Shaping a minibinder against phosphoheptose isomerase

The target is phosphoheptose isomerase, a bacterial enzyme of heptose sugar synthesis. Its site combines a helical face, where small alanines lie among polar and charged residues, with a neighbouring strand and loops.

Target sequence: MNGTRGFREILADRKGLLDEPRYEAQVHAIVAALVRCYRAGGKSLWFGNGGSAADAQHIAAEFTGRFLRERPALAAESLACNPSAVTAIGNDYGYERVFARQVEAFARPGDVVVGITTSGTSSNVVLALEAGKKAGAVTIAFTGNGGGKVAQIADHSLIGPDGYSAIIQEVHITMGHIICDLVEQELFLTP

The binder has 63 residues and meets this site mainly through four strands.

Starting binder sequence: GRRRIDAEVKKLEDEDGNKYYVTIVYFYDEDEEEPYEILIYVMFYSVKTGDSFKEKSFERIRR

A model of the two together, with the target as the first chain:
Amino acid sequence: MNGTRGFREILADRKGLLDEPRYEAQVHAIVAALVRCYRAGGKSLWFGNGGSAADAQHIAAEFTGRFLRERPALAAESLACNPSAVTAIGNDYGYERVFARQVEAFARPGDVVVGITTSGTSSNVVLALEAGKKAGAVTIAFTGNGGGKVAQIADHSLIGPDGYSAIIQEVHITMGHIICDLVEQELFLTP
Amino acid sequence: GRRRIDAEVKKLEDEDGNKYYVTIVYFYDEDEEEPYEILIYVMFYSVKTGDSFKEKSFERIRR
């Protein structure tokens, strides 16, 4: 559609991107849910497609590894990281089931499941969040474009901006890092 | 001292089926029973006119 945009025009898409007031409330609600989960000995399961699969893997690694604090490992995993599971489920049950089937296998009451979809409507994320709710997990959505169906399903949402996937994903990973920082502080900051 | 944060989301529906998702965040000083700050953020979803959540209000209350 627009054939050519220069660096400054592209950069301007990011002006004020992080200044949205709702992010403070949304992030703290998500932090509280994750903190409660980890204090109870639970785990978080993260999933999404494409760049959102990378975000799921990235954020999960910050908990299992560490973000900014030396601390015990926290249980987090991305459901996009076993290609044998993804291909087998996709082949046998359809691609819309690739995350939901894994949620059915791994999620327990009190765990957290986090679906990441910039459209808010990806069917395999929708089905996985529904599976998480059925399993008694707390459900979290990272979305954009007004939230989509996943924001109606999830217990908590981070609703990114209207726009194209890359812009929304920049909000997701930025807020994901803030979430990691705040969770580490809440769990491990000593009086 | 160490702070505590708690949060809740209330999902409300009016008689026309519109949805209000109220996020409330409570900030406490260590061992205090009353919060020193509360954030209240309300999202609105019209089932009739568009299927996007929109901000209805945002309030910050400090004590």
């Amino acid at each position: 559609m627009n054939g050519t945009r220069g660096f400054r025009e592209i950069l301007a898409d990011r002006k004020g991107l992080l200044d949205e007031p709702r992010y403070e409330a949304q992030v703290h609600a998500i932090v509280a849910a994750l903190v409660r989960c980890y204090r109870a000995g639970g785990k978080s399961l993260w999933f999404g497609n494409g760049g959102s699969a990378a975000d799921a893997q990235h954020i999960a690694a910050e908990f299992t590894g560490r973000f900014l604090r030396e601390r015990p490992a926290l249980a987090a995993e991305s459901l996009a990281c076993n290609p044998s599971a993804v291909t087998a489920i996709g082949n046998d049950y359809g691609y819309e089931r690739v995350f939901a089937r894994q949620v059915e296998a791994f999620a327990r009451p009190g765990d957290v499941v986090v679906g990441i979809t910039t459209s808010g409507t990806s069917s395999n994320v929708v089905l996985a969040l529904e599976a998480g709710k059925k399993a008694g997990a707390v459900t979290i959505a990272f979305t954009g474009n007004g939230g989509g169906k996943v924001a109606q399903i999830a217990d908590h949402s981070l609703i990114g901006p209207d726009g194209y996937s890359a812009i929304i994903q920049e909000v997701h990973i930025t807020m994901g890092h803030i979430i990691c920082d705040l969770v580490e502080q809440e769990l491990f900051l000593t009086p | 001292g160490r702070r505590r944060i708690d949060a809740e989301v209330k999902k409300l529906e009016d008689e026309d089926g519109n949805k209000y998702y109220v996020t409330i965040v409570y900030f406490y000083d260590e061992d205090e029973e009353e919060p020193y700050e509360i954030l209240i953020y309300v999202m609105f979803y019209s089932v009739k006119t568009g299927d996007s959540f929109k901000e209805k209000s945002f309030e910050r209350i400090r004590r």

Everything said here about structures and binding comes from computational prediction rather than measurement. Each mutant is compared with the parent sequence, the best design up to that point, and every swap is in the binder.

The mutant p.Arg2Lys + p.Asp51Ser leaves predicted binding about the same. Binder Lys2 rests on target Thr190 and Pro191 where arginine grazed target Leu189, while Ser51 gives up a faint contact with target Gly146. These loop contacts seem to matter little, and neither swap is kept.

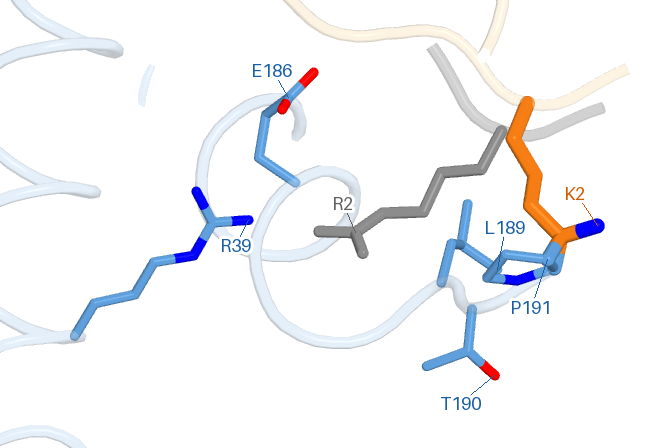
The p.Arg2Lys swap, with the old side chain gray, the new one orange, and target residues including Leu189, Thr190 and Pro191 blue. Dashes in these pictures mark polar contacts in a single prediction; the discussion ignores those that don't recur across predictions.

The swap p.Lys11Arg is expected to reduce affinity sharply. Binder Lys11, on the first strand, hydrogen bonds to the backbone of target Ala154; with arginine, no reliable binding arrangement emerges. The charge is unchanged, so the broader guanidinium group may simply not fit. Lysine stays.

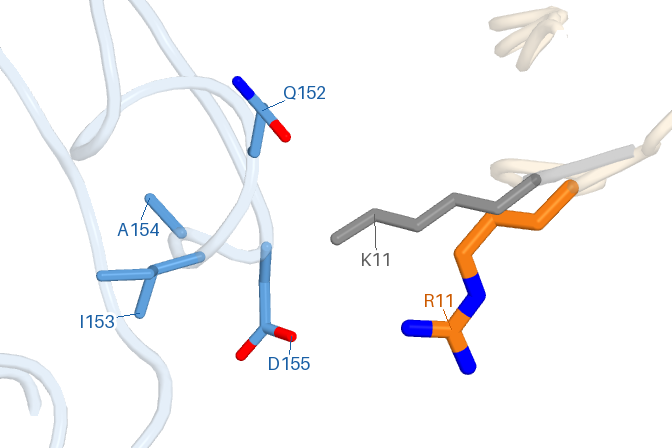
The p.Lys11Arg swap overlaid on the parent pose, near target Gln152 to Asp155.

With p.Glu55Pro + p.Phe58Tyr, predicted binding is stronger. Binder Glu55 sat close to target Glu20, whereas proline is uncharged and just brushes target Arg22. Binder residue 58 lies against target Pro21 with either ring, and binder Tyr41 gains a hydrogen bond to target Glu20. Relief of charge repulsion is a plausible cause. Both swaps enter the parent sequence.

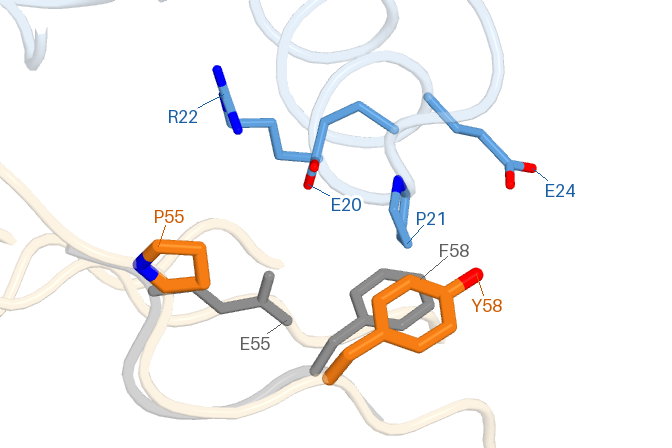
The swaps p.Glu55Pro + p.Phe58Tyr beside target Glu20, Pro21, Arg22 and Glu24.

The mutant p.Ala7Leu is predicted to bind far more weakly and is set aside. Binder Ala7 sits against Ala29 of the target helix, and the leucine version cannot be placed with confidence. Two facing alanines allow a close approach that a larger side chain probably blocks.

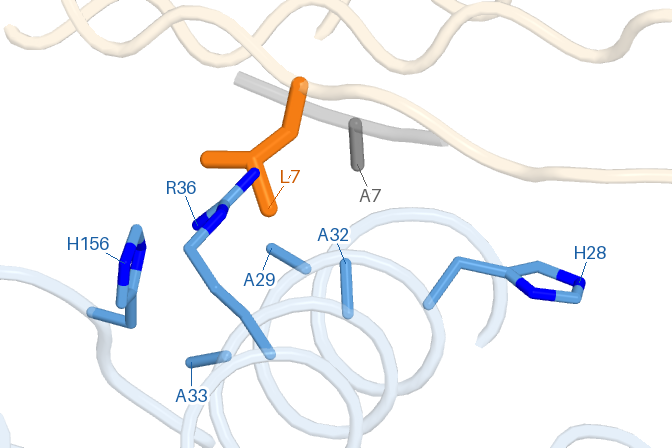
The p.Ala7Leu swap with target His28, Ala29 and Ala32.

Combining p.Lys19Arg + p.Phe53Leu is expected to hurt. In the parent sequence, Lys19 hydrogen bonds to target Gln152, and Phe53 covers target Ala151 and Gln152 while bonding backbone to backbone with target Gly146. The mutant's placement is uncertain, and either swap could disturb this shared patch. Neither is retained.

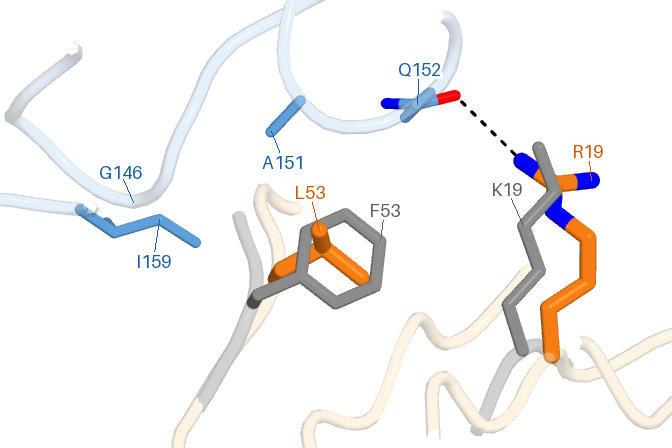
The swaps p.Lys19Arg + p.Phe53Leu near target Gly146, Ala151 and Gln152.

For p.Ala7Asp + p.Tyr41Glu, predicted binding is much weaker, so the parent sequence stands. No dependable complex is modelled. Aspartate would crowd a charge against target Ala29, and glutamate would put an acid where binder Tyr41 bonds to target Glu20 and leans on target Arg22. Either could account for the loss.

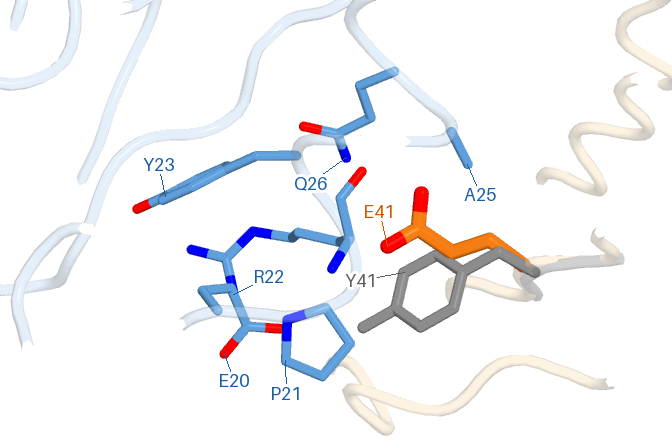
The p.Tyr41Glu swap overlaid on the parent pose, near target Glu20, Pro21 and Arg22.

The swap p.Thr23Asp makes little difference to predicted affinity and is not adopted. On the binder's second strand, aspartate keeps threonine's contact with target Ala25 and also reaches target Gln26. That polar neighbour may help the position tolerate a small charged residue.

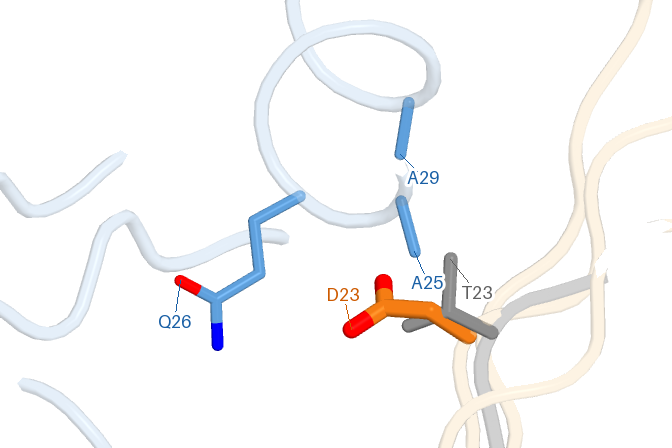
The p.Thr23Asp swap with target Ala25, Gln26 and Ala29.

The pair p.Ile24Thr + p.Glu32Asp is expected to reduce affinity and is dropped. Neither original residue touches the target consistently, so contacts do not explain why the mutant lacks a convincing pose. An effect on the binder's own fold is possible.

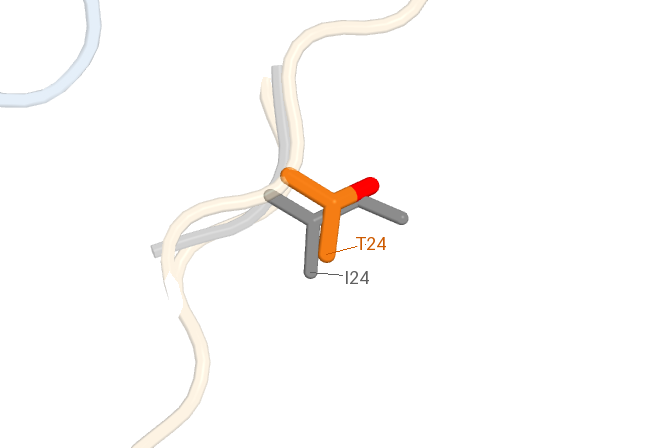
The p.Ile24Thr swap, with no target residue near enough to draw.

The mutant p.Val9Thr is predicted to bind more tightly. Binder Val9 rested against target His156, and the similarly sized threonine hydrogen bonds to it. Nearby, binder Lys11 adds bonds to the backbone of target Ala151 and Gln152. The hydroxyl seems to supply a polar partner without extra bulk, and Thr9 joins the parent sequence.

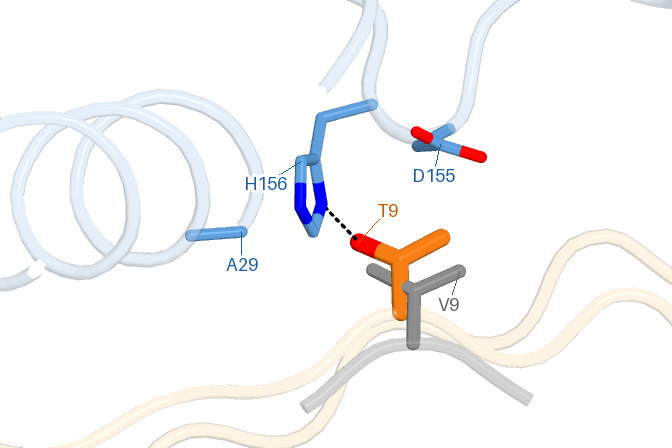
The p.Val9Thr swap with target Ala29, Asp155 and His156.

With p.Phe27Leu + p.Tyr58Phe, predicted binding is far weaker, and both swaps are left behind. Binder residue 27 still meets target His28, and residue 58 still meets target Pro21. Leucine may cover the histidine less well than a flat ring does, but the contacts do not explain so large a drop.

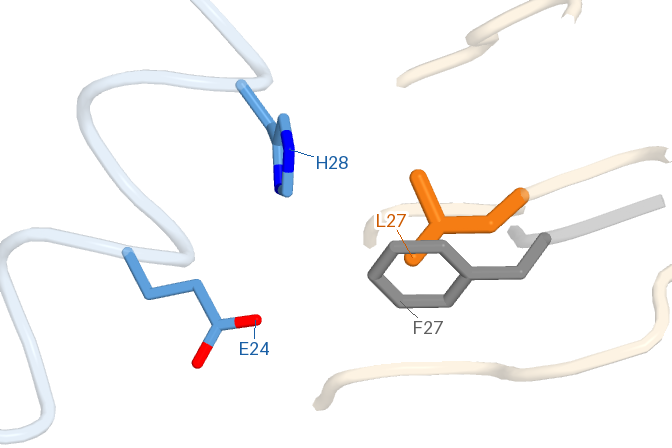
The p.Phe27Leu swap beside target Glu24 and His28.

The swap p.Leu39Gln is expected to hurt badly. Binder Leu39, on the third strand, nestles against target Glu24 and Ala25, and glutamine leaves the binding arrangement unresolved. Its amide is probably costly to bury there, so leucine remains.

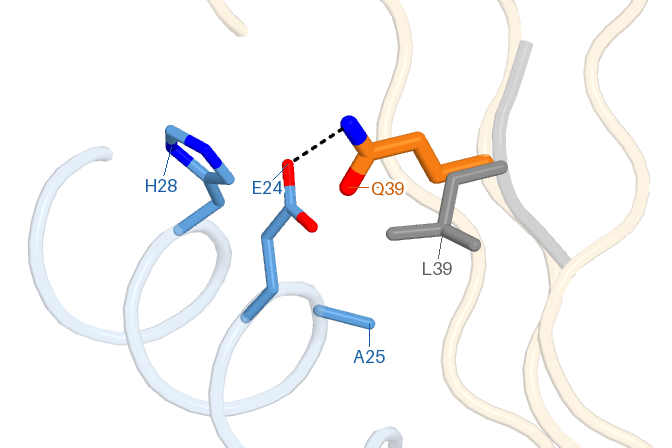
The p.Leu39Gln swap with target Glu24, Ala25 and His28.

The mutant p.Arg3Thr + p.Val25Lys is predicted to bind much more weakly and is discarded. Binder Arg3 only skims target Glu186, whereas binder Val25 fits against target Ala25 and His28. A long, charged lysine in that space is the likelier problem, though there is no trustworthy pose to confirm it.

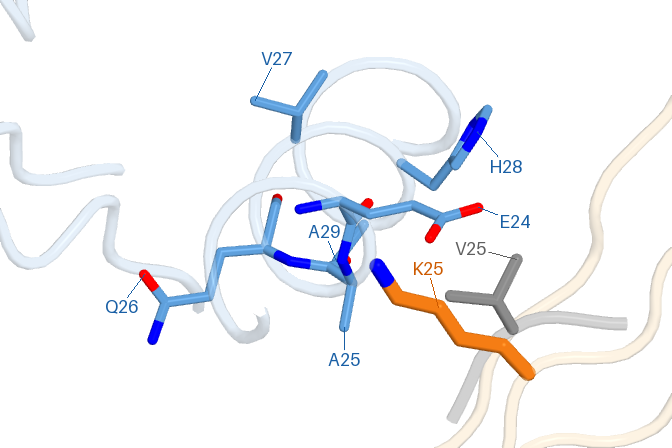
The p.Val25Lys swap overlaid on the parent pose, along target Glu24 to Ala29.

Together, p.Tyr21Ile + p.Ser52Gly are expected to enhance affinity greatly. Binder Tyr21 lay on target His156 and Ser157 and bonded to the latter's backbone, while isoleucine only brushes target Ala151 and Ile159. Binder Gly52 touches target Gly146 more lightly than serine did, and binder Lys54 gains a salt bridge to target Asp162. Smaller residues may let the binder settle better despite the lost contacts, although the two effects cannot be separated. This mutant becomes the parent sequence.

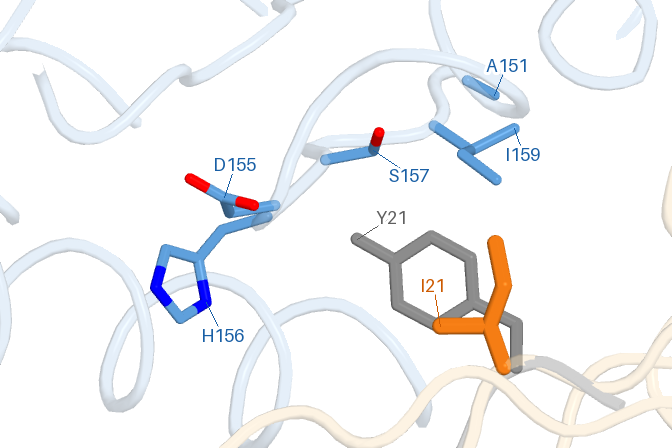
The p.Tyr21Ile swap among target Ala151, His156, Ser157 and Ile159.

For p.Lys19Ser + p.Arg60Lys, predicted binding is weaker. Binder residue 19 loses its hydrogen bond to target Gln152, and residue 60 its salt bridge to target Glu24. The shorter side chains may not reach their partners, and the originals are kept.

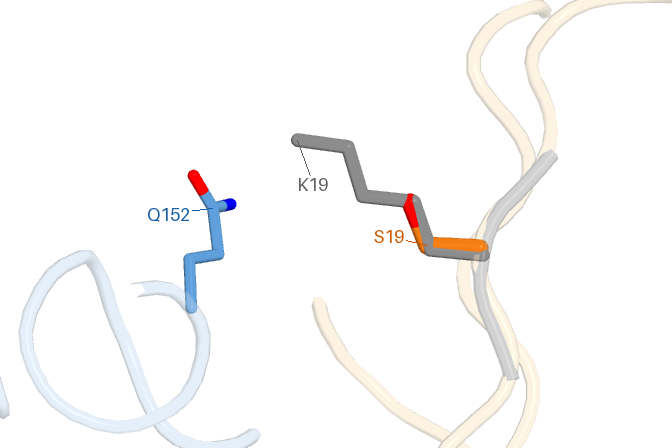
The p.Lys19Ser swap beside target Gln152.

The mutant p.Tyr41Ala + p.Tyr58Phe is predicted to bind about as well as the parent sequence, which stays in place. Binder Ala41 retains contact with target Arg22 but loses the bond to target Glu20, while binder Phe58 sits more fully on target Pro21. That hydrogen bond appears dispensable here.

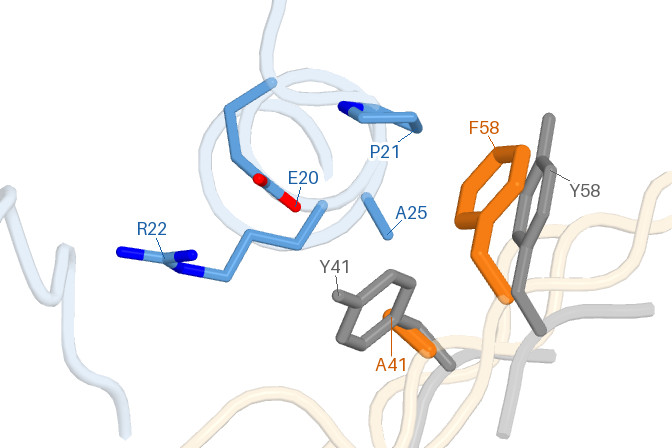
The swaps p.Tyr41Ala + p.Tyr58Phe with target Glu20, Pro21 and Arg22.

Alone, p.Tyr58Phe leaves predicted affinity essentially unchanged, so tyrosine stays. Phenylalanine rests on target Pro21, which tyrosine now only grazes. This neutrality suggests that p.Glu55Pro drove the earlier gain and p.Phe27Leu the earlier loss, though those mutants had different parent sequences.

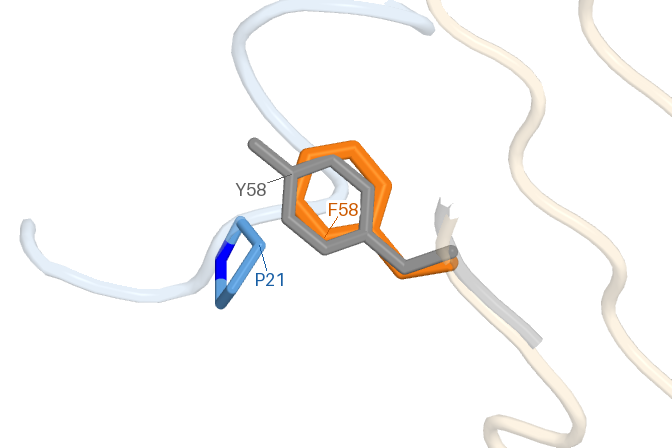
The p.Tyr58Phe swap beside target Pro21.

The pair p.Lys11Leu + p.Val25Phe is expected to reduce affinity severely and is not carried forward. No credible complex emerges. Leucine cannot make lysine's hydrogen bonds to the backbone of target Ala151, Gln152 and Ala154, and phenylalanine may be too bulky against target Ala25 and His28.

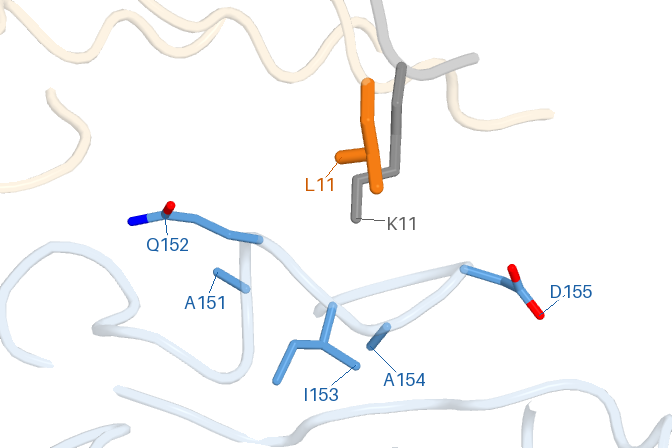
The p.Lys11Leu swap near target Ala151 to Asp155.

The best design overall carries p.Val9Thr + p.Tyr21Ile + p.Ser52Gly + p.Glu55Pro + p.Phe58Tyr and is predicted to bind far more tightly than the start, with a confidently modelled interface.

Final binder sequence: GRRRIDAETKKLEDEDGNKYIVTIVYFYDEDEEEPYEILIYVMFYSVKTGDGFKPKSYERIRR

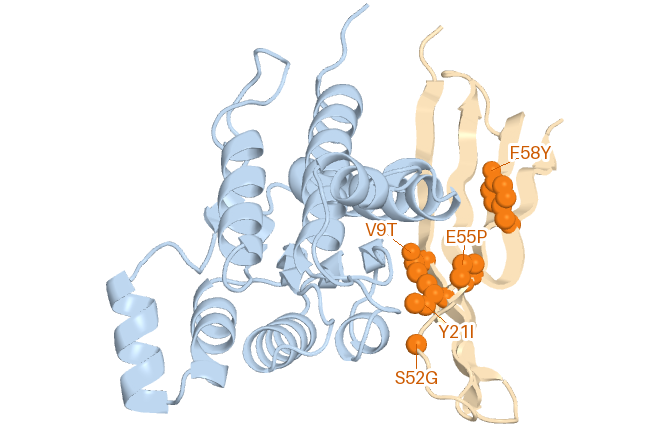
The whole final complex, with the target pale blue, the binder pale orange, and side chains that differ from the start as orange spheres.

Along the target helix at Glu24, Ala25, His28 and Ala29, the predictions favor a closely fitted nonpolar binder surface: tiny Ala7, hydrophobic Leu39 and, judging from paired swaps, compact Val25 and probably aromatic Phe27. Around target Ala151 to His156 they favor precise polar partners, namely binder Thr9 for the histidine, Lys11 for the backbone and probably Lys19 for the glutamine, with binder Phe53 alongside and the smaller pair Ile21 and Gly52 nearby.

The preferred design also meets target Glu24, Arg36, Asp162 and Glu186 with opposite charges, from binder Arg60, Asp6, Lys54 and Arg2 respectively. Binder positions 23, 41 and 58 allow some variation. The predictions argue against bulk at binder position 7, a polar amide at 39 and replacement of Lys11, and more tentatively against large or charged residues at 25 and an acid facing target Glu20.